The target was a lysozyme inhibitor LprI-like N-terminal domain-containing protein from Oscillatoriales.

Target sequence: MFNKLTVISLGLILAAFGTSSLTFNSFAAPVTQISQTIECREDGSMIEMKKCAQDKYSKIDRQLNQTYQTLMAKLDDNQRKQRLISAQRSWIQFRDKSCSYEASEALGGSLEGLLLTNCLTRVTDQRTSELKEYVSRLNER

Starting minibinder sequence: NKEAKKLQSEVLRLARDLDARIRDLRRKFGKSEEGAKQIEIIRKAVDKYVDDLYEFLEELKKDA

Modelled complex:
């Protein structure tokens, strides 16, 4: 009787532990995906320059997520964690509204996607630097 | 105490830089109704972000 319940319970536990940990919380804004067969060339065609911008943004977004997780892990109470979450959410709103407006200065032309991606990269790099400063201050403790 | 003061100064510099950006946008685009509307949306997002960042830094100061 108990053996069957024990097996079922272990199976549920193993299934939970067996789930992929590939769910990744990313703050990335949606940008157009460009084929992996397209080379980044800064002096190339428009699609090749957009590939460069996409590659740069992907790298910077990854750095932001890594720095954010490092900072989150160093906070020692829930109130500090909640304040960081709130600041990150409002930063996302600022990023999205500011960069959408900056990109609209291209008047809907072929440069709009490039301007958007470059703005996202710049603002995200600035935020990553801020988070690194906070991590550095906590390490001095 | 010294580190908390430095972090607060950096938020104030960020706030001033964002204010200067908003003034520039108003100068360039603030005369049209759509431009003024978009600038106000950005202003509100800036204000919220600066407030939330300040609240986070106040929590970090308690670690003195």
């Amino acid at each position: 009787m108990f053996n069957k319940l024990t097996v079922i319970s272990l199976g549920l536990i193993l299934a939970a532990f067996g789930t992929s940990s590939l769910t990744f919380n990313s703050f990335a804004a949606p940008v157009t995906q460009i084929s992996q067969t397209i080379e980044c060339r800064e002096d190339g065609s428009m699609i090749e320059m957009k590939k460069c911008a996409q590659d740069k943004y992907s790298k910077i977004d990854r750095q932001l997520n890594q720095t954010y997780q490092t900072l989150m892990a160093k906070l020692d109470d829930n109130q500090r964690k909640q304040r960081l979450i709130s600041a990150q959410r409002s930063w996302i709103q600022f990023r999205d509204k500011s960069c959408s407006y900056e990109a609209s200065e291209a008047l809907g032309g072929s440069l709009e996607g490039l301007l958007l991606t470059n703005c996202l990269t710049r603002v995200t790099d600035q935020r990553t630097s801020e988070l690194k400063e906070y991590v550095s201050r906590l390490n001095e403790r | 105490n010294k580190e908390a003061k430095k972090l607060q100064s950096e938020v104030l510099r960020l706030a001033r830089d964002l204010d200067a950006r908003i003034r520039d946008l108003r100068r360039k685009f603030g005369k049209s109704e759509e431009g003024a509307k978009q600038i106000e949306i950005i202003r509100k997002a800036v204000d919220k972000y600066v407030d939330d960042l300040y609240e986070f830094l106040e929590e970090l100061k308690k670690d003195a």

All structures and changes in binding described here were predicted by computation, and none was measured.

The first variant carried V46A, in the binder's second helix, where valine rested against target F94. The replacement gave a predicted gain and became the parent, the design on which further changes were built. Alanine still touched F94, and binder I42 now reached that ring as well, while binder Y49 lost contact with it. The smaller side chain probably let the helix settle differently around F94.

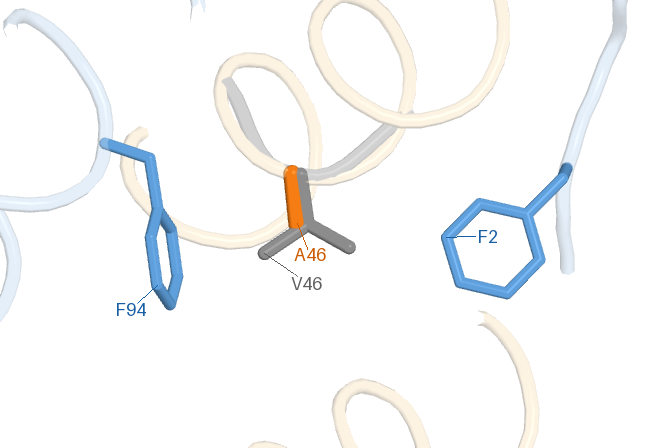
V46A near target F2 and F94, with the old binder laid onto the new pose; the old side chain is gray, the new one orange and target residues blue. Each close-up shows one of several predicted models, with close polar atoms joined by dashes; the discussion ignores those that don't recur across predictions.

G35N added a side chain to a helix 2 glycine that only grazed target Y101. Predicted affinity was essentially unchanged, and the parent was kept. The asparagine brushed target Y101 and E105, apparently too lightly to contribute.

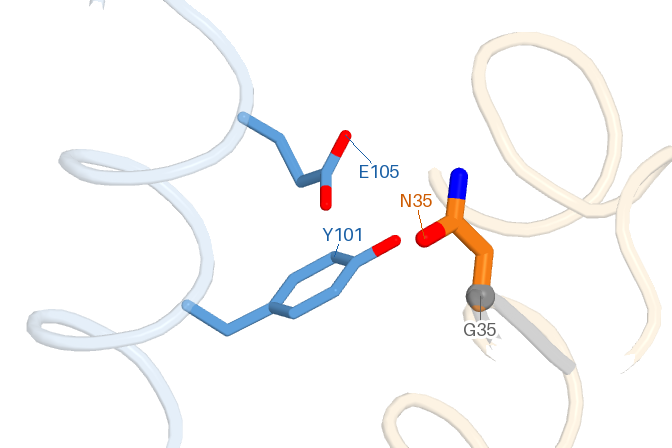
G35N with target Y101 and E105.

Y54H exchanged one ring for another at a helix 2 position that had no lasting contact with the target. The calculation favored neither residue, so tyrosine stayed. Histidine also remained out of contact, and a new backbone hydrogen bond between binder L60 and target R141 brought no evident benefit.

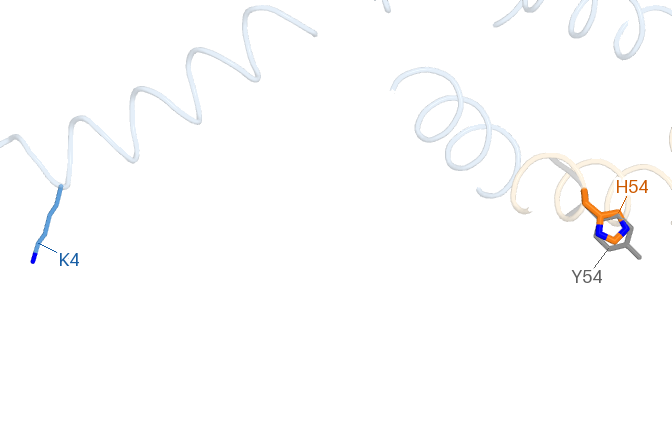
Y54H with target K4.

Near the end of helix 2, D63V removed an aspartate that formed salt bridges with target R80 and R141 but also lay near the negatively charged target D76. The variant was level with the parent by the score and was set aside. Valine lay against target R80 and L138. Nonpolar contact and relief from repulsion may have offset the lost salt bridges, or the position may simply have mattered little.

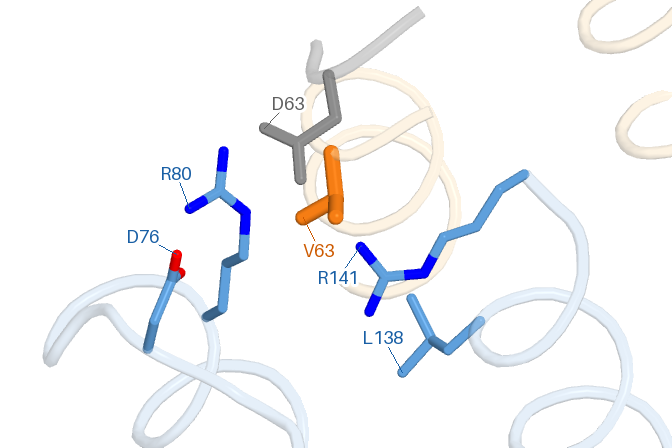
D63V with target D76, R80, L138 and R141.

L53F put an aromatic ring in place of a helix 2 leucine that touched target Y134. This variant was predicted to bind more weakly and was dropped. Phenylalanine met Y134 without finding another partner; elsewhere, binder E10 gained contact with target R137, and binder D63 no longer rested on target R141. The broad, rigid ring may have fitted poorly in the space beside Y134.

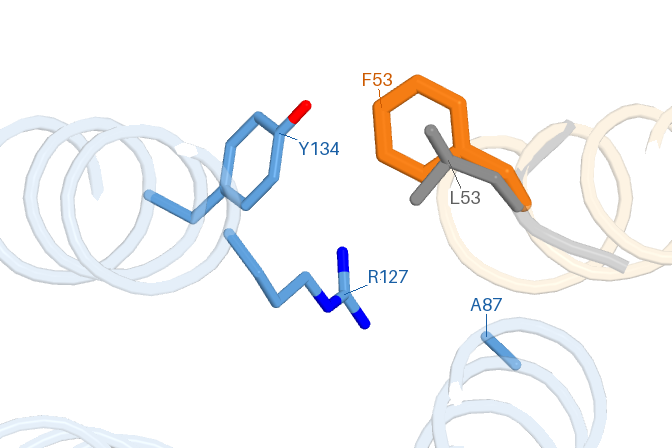
L53F with target A87, R127 and Y134.

A45L enlarged a helix 2 alanine whose only partner was target F94. Predicted affinity was higher, and the replacement was carried forward. Leucine kept F94 and extended to target Q93 and K97, while binder Q38 gained a hydrogen bond to K97. The longer side chain likely covered more of the target helix, including the nonpolar stretches of the glutamine and lysine side chains.

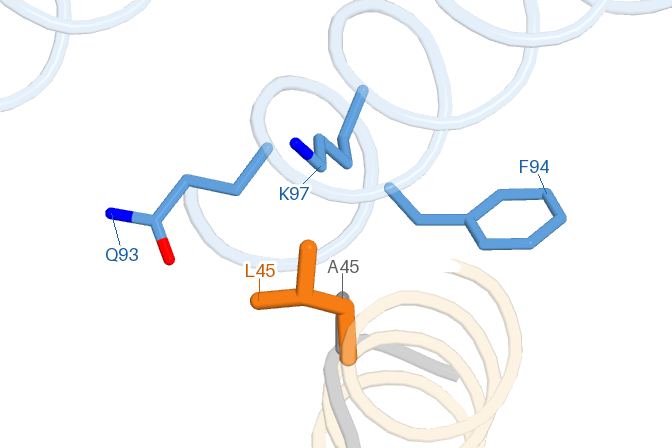
A45L with target Q93, F94 and K97.

L57V shortened a helix 2 leucine that lay against target Y134. The calculation favored this variant, which became the parent. Valine preserved the Y134 contact, and on helix 1, binder K6 came against target R137 and binder L14 against target E130. Less bulk at position 57 may have allowed the other binder helix to approach the target more closely.

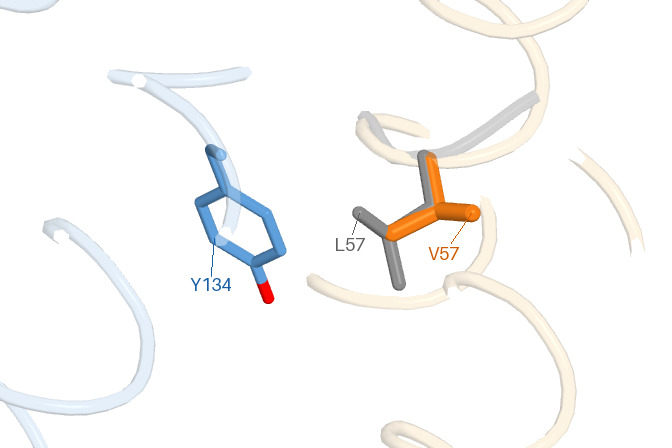
L57V with target Y134.

In D52Y, tyrosine replaced a helix 2 aspartate that sat against target S86 and A87 and hydrogen-bonded to target S90. The result was a large predicted loss, and aspartate was retained. The variant could not be placed reliably on the target, so its contacts were unknown. Small serine and alanine side chains allow helices to lie close together, and tyrosine probably both crowded this spot and gave up the hydrogen bond.

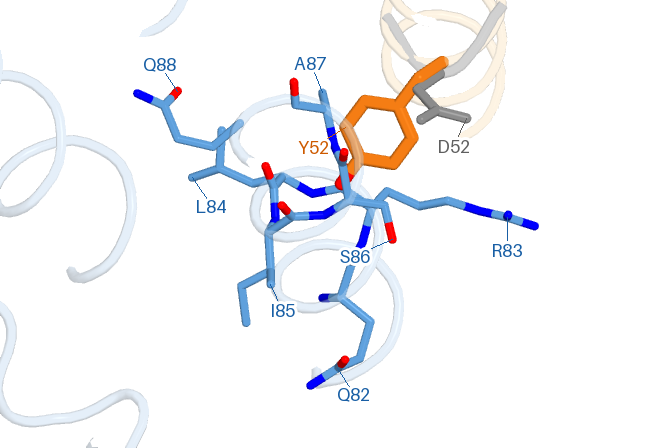
D52Y laid onto the parent's pose, with target residues Q82 through Q88.

Y49T placed a short polar residue where a helix 2 tyrosine had contacted target S90, W91 and R127 and made hydrogen bonds to target R127 and E130. Predicted affinity was far lower, and the parent stood. No dependable model of the complex emerged. Although threonine has a hydroxyl group, it presumably could neither reach the same partners nor cover the surface occupied by the ring.

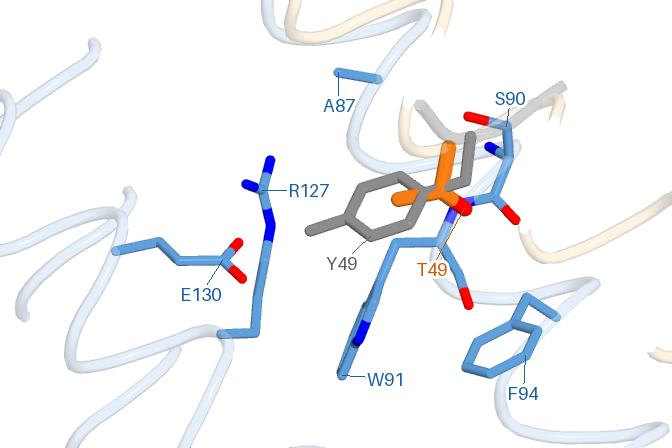
Y49T laid onto the parent's pose, with target A87, S90, W91, F94, R127 and E130.

L53M introduced an unbranched side chain at the binder leucine next to target Y134. The variant was superior by the score and was adopted as the parent. Methionine touched target A87 as well as Y134. Binder E3 formed a salt bridge with target R141 and moved away from the acidic target E140, and binder E10 met target E133, although binder E59 and L60 lost contact with target R83 and Y134, respectively. Taken with L53F, this suggested that the site suited a flexible chain able to reach A87 better than a bulky ring.

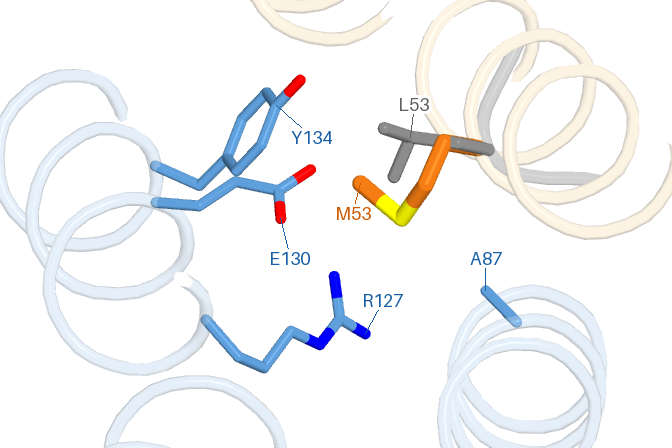
L53M with target A87, R127, E130 and Y134, the old binder laid onto the new pose.

D51E lengthened an acidic helix 2 residue that did not steadily engage the target. There was no appreciable predicted gain or loss, and the replacement was not kept. Glutamate found no consistent partner either, which likely explained the indifference.

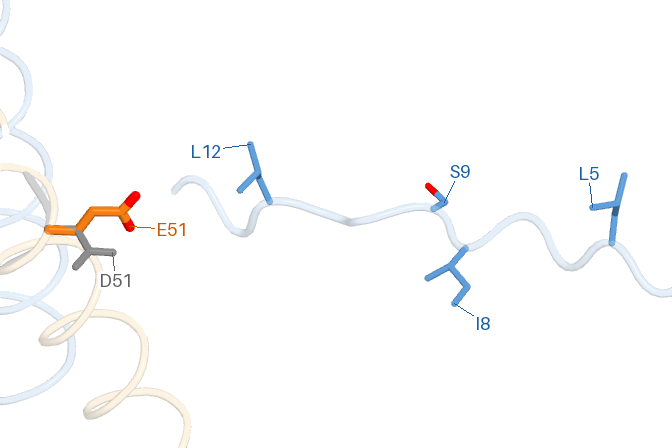
D51E with target L5, I8, S9 and L12.

Y49R substituted a long, positively charged residue for the binder tyrosine, which in this parent lay against target S90, W91 and R127 and hydrogen-bonded to target E130. The calculation strongly disfavored the variant, and it was discarded. Its position on the target was left uncertain. Arginine could in principle pair with E130, but it would also bring positive charge near R127. The results with threonine and arginine together suggested that the site depended on tyrosine's combination of an aromatic ring and a well-placed hydroxyl.

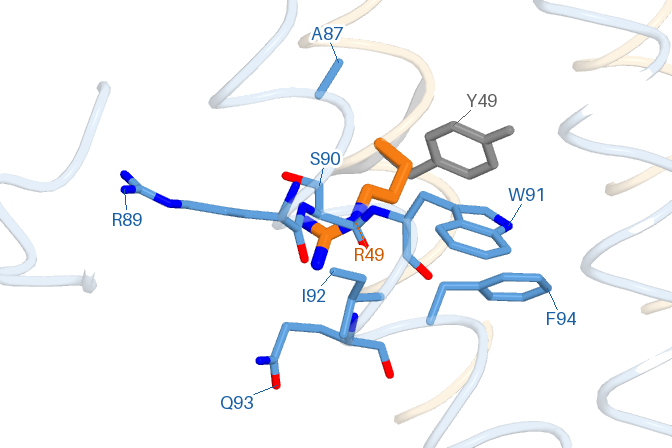
Y49R laid onto the parent's pose, with target A87 and R89 through F94.

On helix 1, R16I swapped an arginine with no stable target contact for a hydrophobic residue. The variant was predicted to bind about as tightly as the parent, which remained in place. Isoleucine likewise made no steady contact, so its nonpolar surface probably added nothing to the interface.

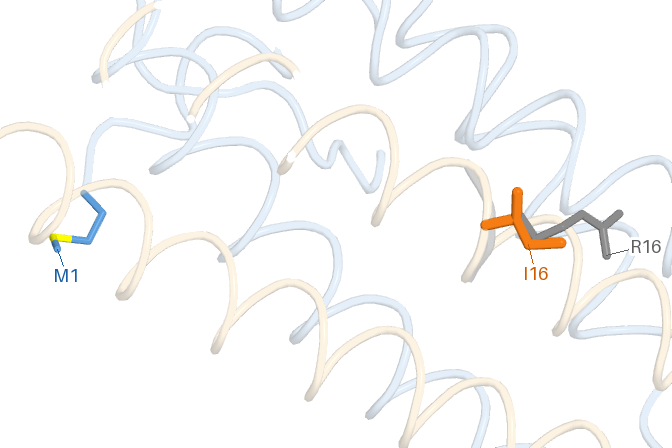
R16I with target M1.

E3L removed the charge from a glutamate near the start of helix 1 that leaned on target R141 and formed a salt bridge with it. Predicted affinity hardly moved, and glutamate was kept. Leucine lay along target R137 and R141, and binder K6 gained a salt bridge with target E140. Meanwhile, binder E59 lost its packing against target R80, and binder L60 its backbone hydrogen bond to R141. These exchanges may have roughly cancelled.

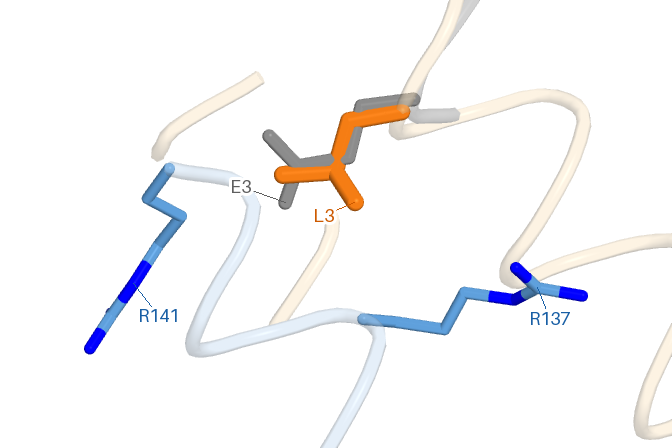
E3L with target R137 and R141.

L45I changed the branching of the binder leucine that spanned target Q93, F94 and K97. The two were equivalent by the score, so leucine stayed. Isoleucine reached the same residues, which suggested that the advantage over alanine came from hydrophobic size more than from exact shape.

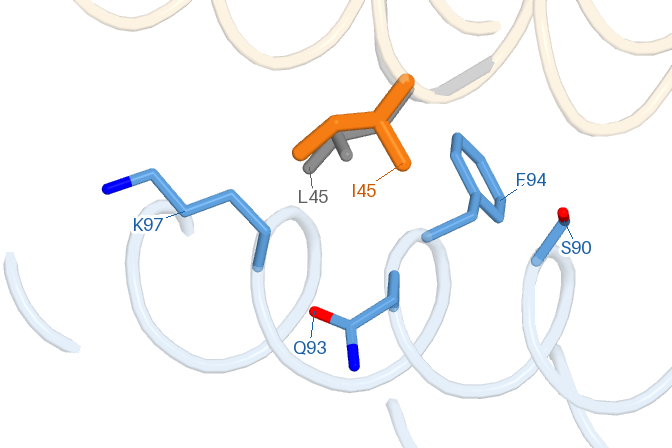
L45I with target S90, Q93, F94 and K97.

D63E added a methylene group to the binder aspartate that paired with target R80 and R141 close to target D76. The calculation showed no real preference, and the parent was unchanged. Glutamate only skimmed R80 and kept neither salt bridge. Nearby, binder L60 gained a backbone hydrogen bond to R80, and binder E59 traded its hydrogen bond with target Q79 for contact with target R83. As with valine, the salt bridges at this helix end appeared dispensable.

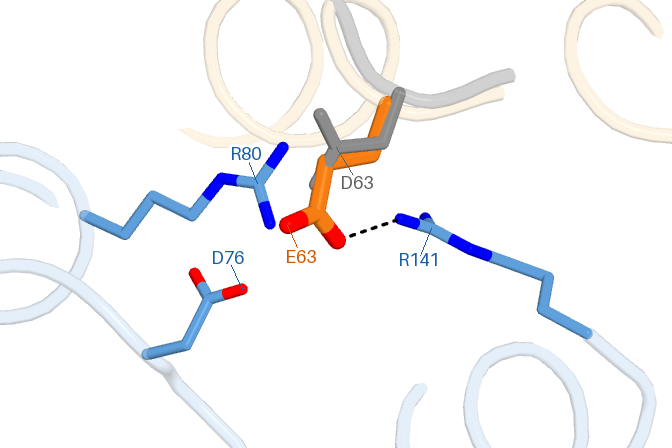
D63E with target D76, R80 and R141.

Q38I put a branched hydrophobic residue in place of a helix 2 glutamine that hydrogen-bonded to target K97 and rested on target Y101. The variant was predicted to bind much more weakly and was rejected. Isoleucine held no lasting contact with the target. At the far end of the helix, binder E59 lost its hydrogen bond to target Q79, and binder D63 moved away from target D76. Isoleucine has no amide and less reach than glutamine, and losing both local interactions probably loosened this end of the interface.

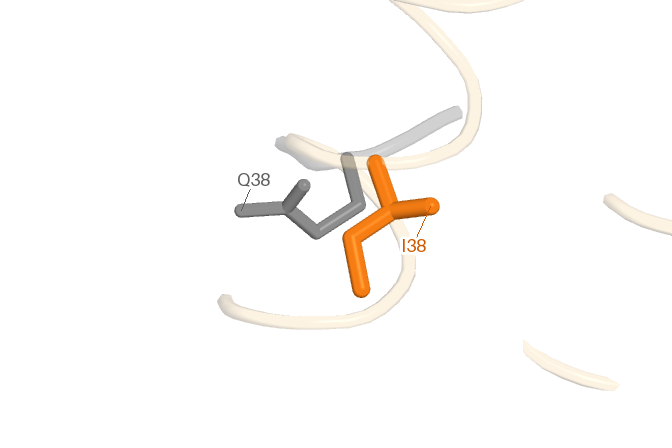
Q38I with the old binder laid onto the new pose and no target residue near enough to be drawn.

E55D shortened a helix 2 glutamate that lay alongside target R83. Predicted affinity stayed about the same, and the replacement was not carried forward. Aspartate preserved both the charge and the R83 contact, so the extra length seemed unimportant.

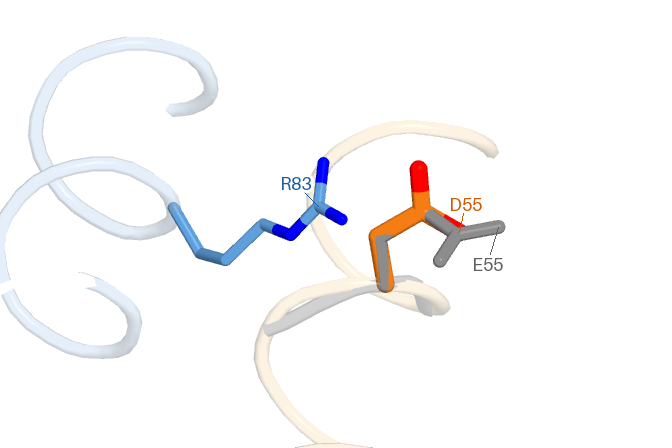
E55D with target R83.

D63K reversed the charge of the binder aspartate that bridged target R80 and R141 beside target D76. The variant was neither favored nor disfavored by the calculation, and aspartate remained. Lysine made only glancing contact with R80. Binder E3 lost its salt bridge to R141 and approached target E140, while binder E59 lost its hydrogen bond to target Q79, touched target R83 and neared the acidic target D77. With acidic, basic and nonpolar residues all faring alike, position 63 probably contributed little overall.

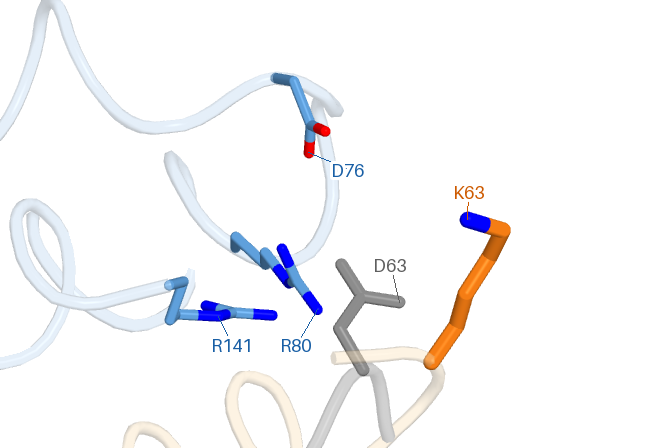
D63K with target D76, R80 and R141.

The best design overall was the parent established by L53M. It combined A45L, V46A, L53M and L57V, and was predicted to bind far more tightly than the starting minibinder.

Final sequence: NKEAKKLQSEVLRLARDLDARIRDLRRKFGKSEEGAKQIEIIRKLADKYVDDMYEFVEELKKDA

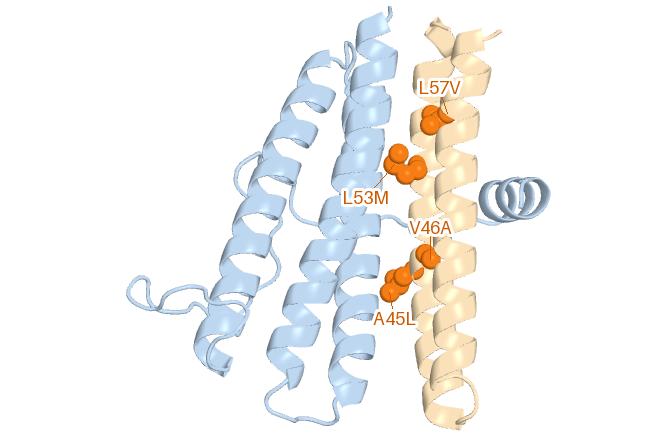
The whole final complex, with the target pale blue, the binder pale orange and the side chains changed by A45L, V46A, L53M and L57V as orange spheres.

For this target, the predictions favored an interface carried mainly by binder helix 2, with polar anchors set among hydrophobic residues of well-matched size. The anchors were Q38, reaching target K97 and Y101; Y49, lying against target S90, W91 and R127 and hydrogen-bonding to E130; and the compact D52, hydrogen-bonding to target S90. Around target F94, the preference was for leucine or isoleucine at binder position 45 and a small alanine at 46. Around target Y134, it was for a flexible methionine at binder position 53 and the shorter valine at 57. Binder I42 and F56 also made broad nonpolar contacts, and binder R21 formed a salt bridge with target E102, but these positions were not varied.

The calculation disfavored an isoleucine at binder position 38, threonine or arginine in place of the ring at 49, and the bulky aromatic residues tried at 52 and 53. It was largely indifferent to the replacements at the peripheral binder positions 3, 35, 55 and 63, even those that removed salt bridges, and at positions 16, 51 and 54, which lacked steady target contact. Every predicted gain came from adjusting the size or shape of a nonpolar side chain that already faced target F94 or Y134.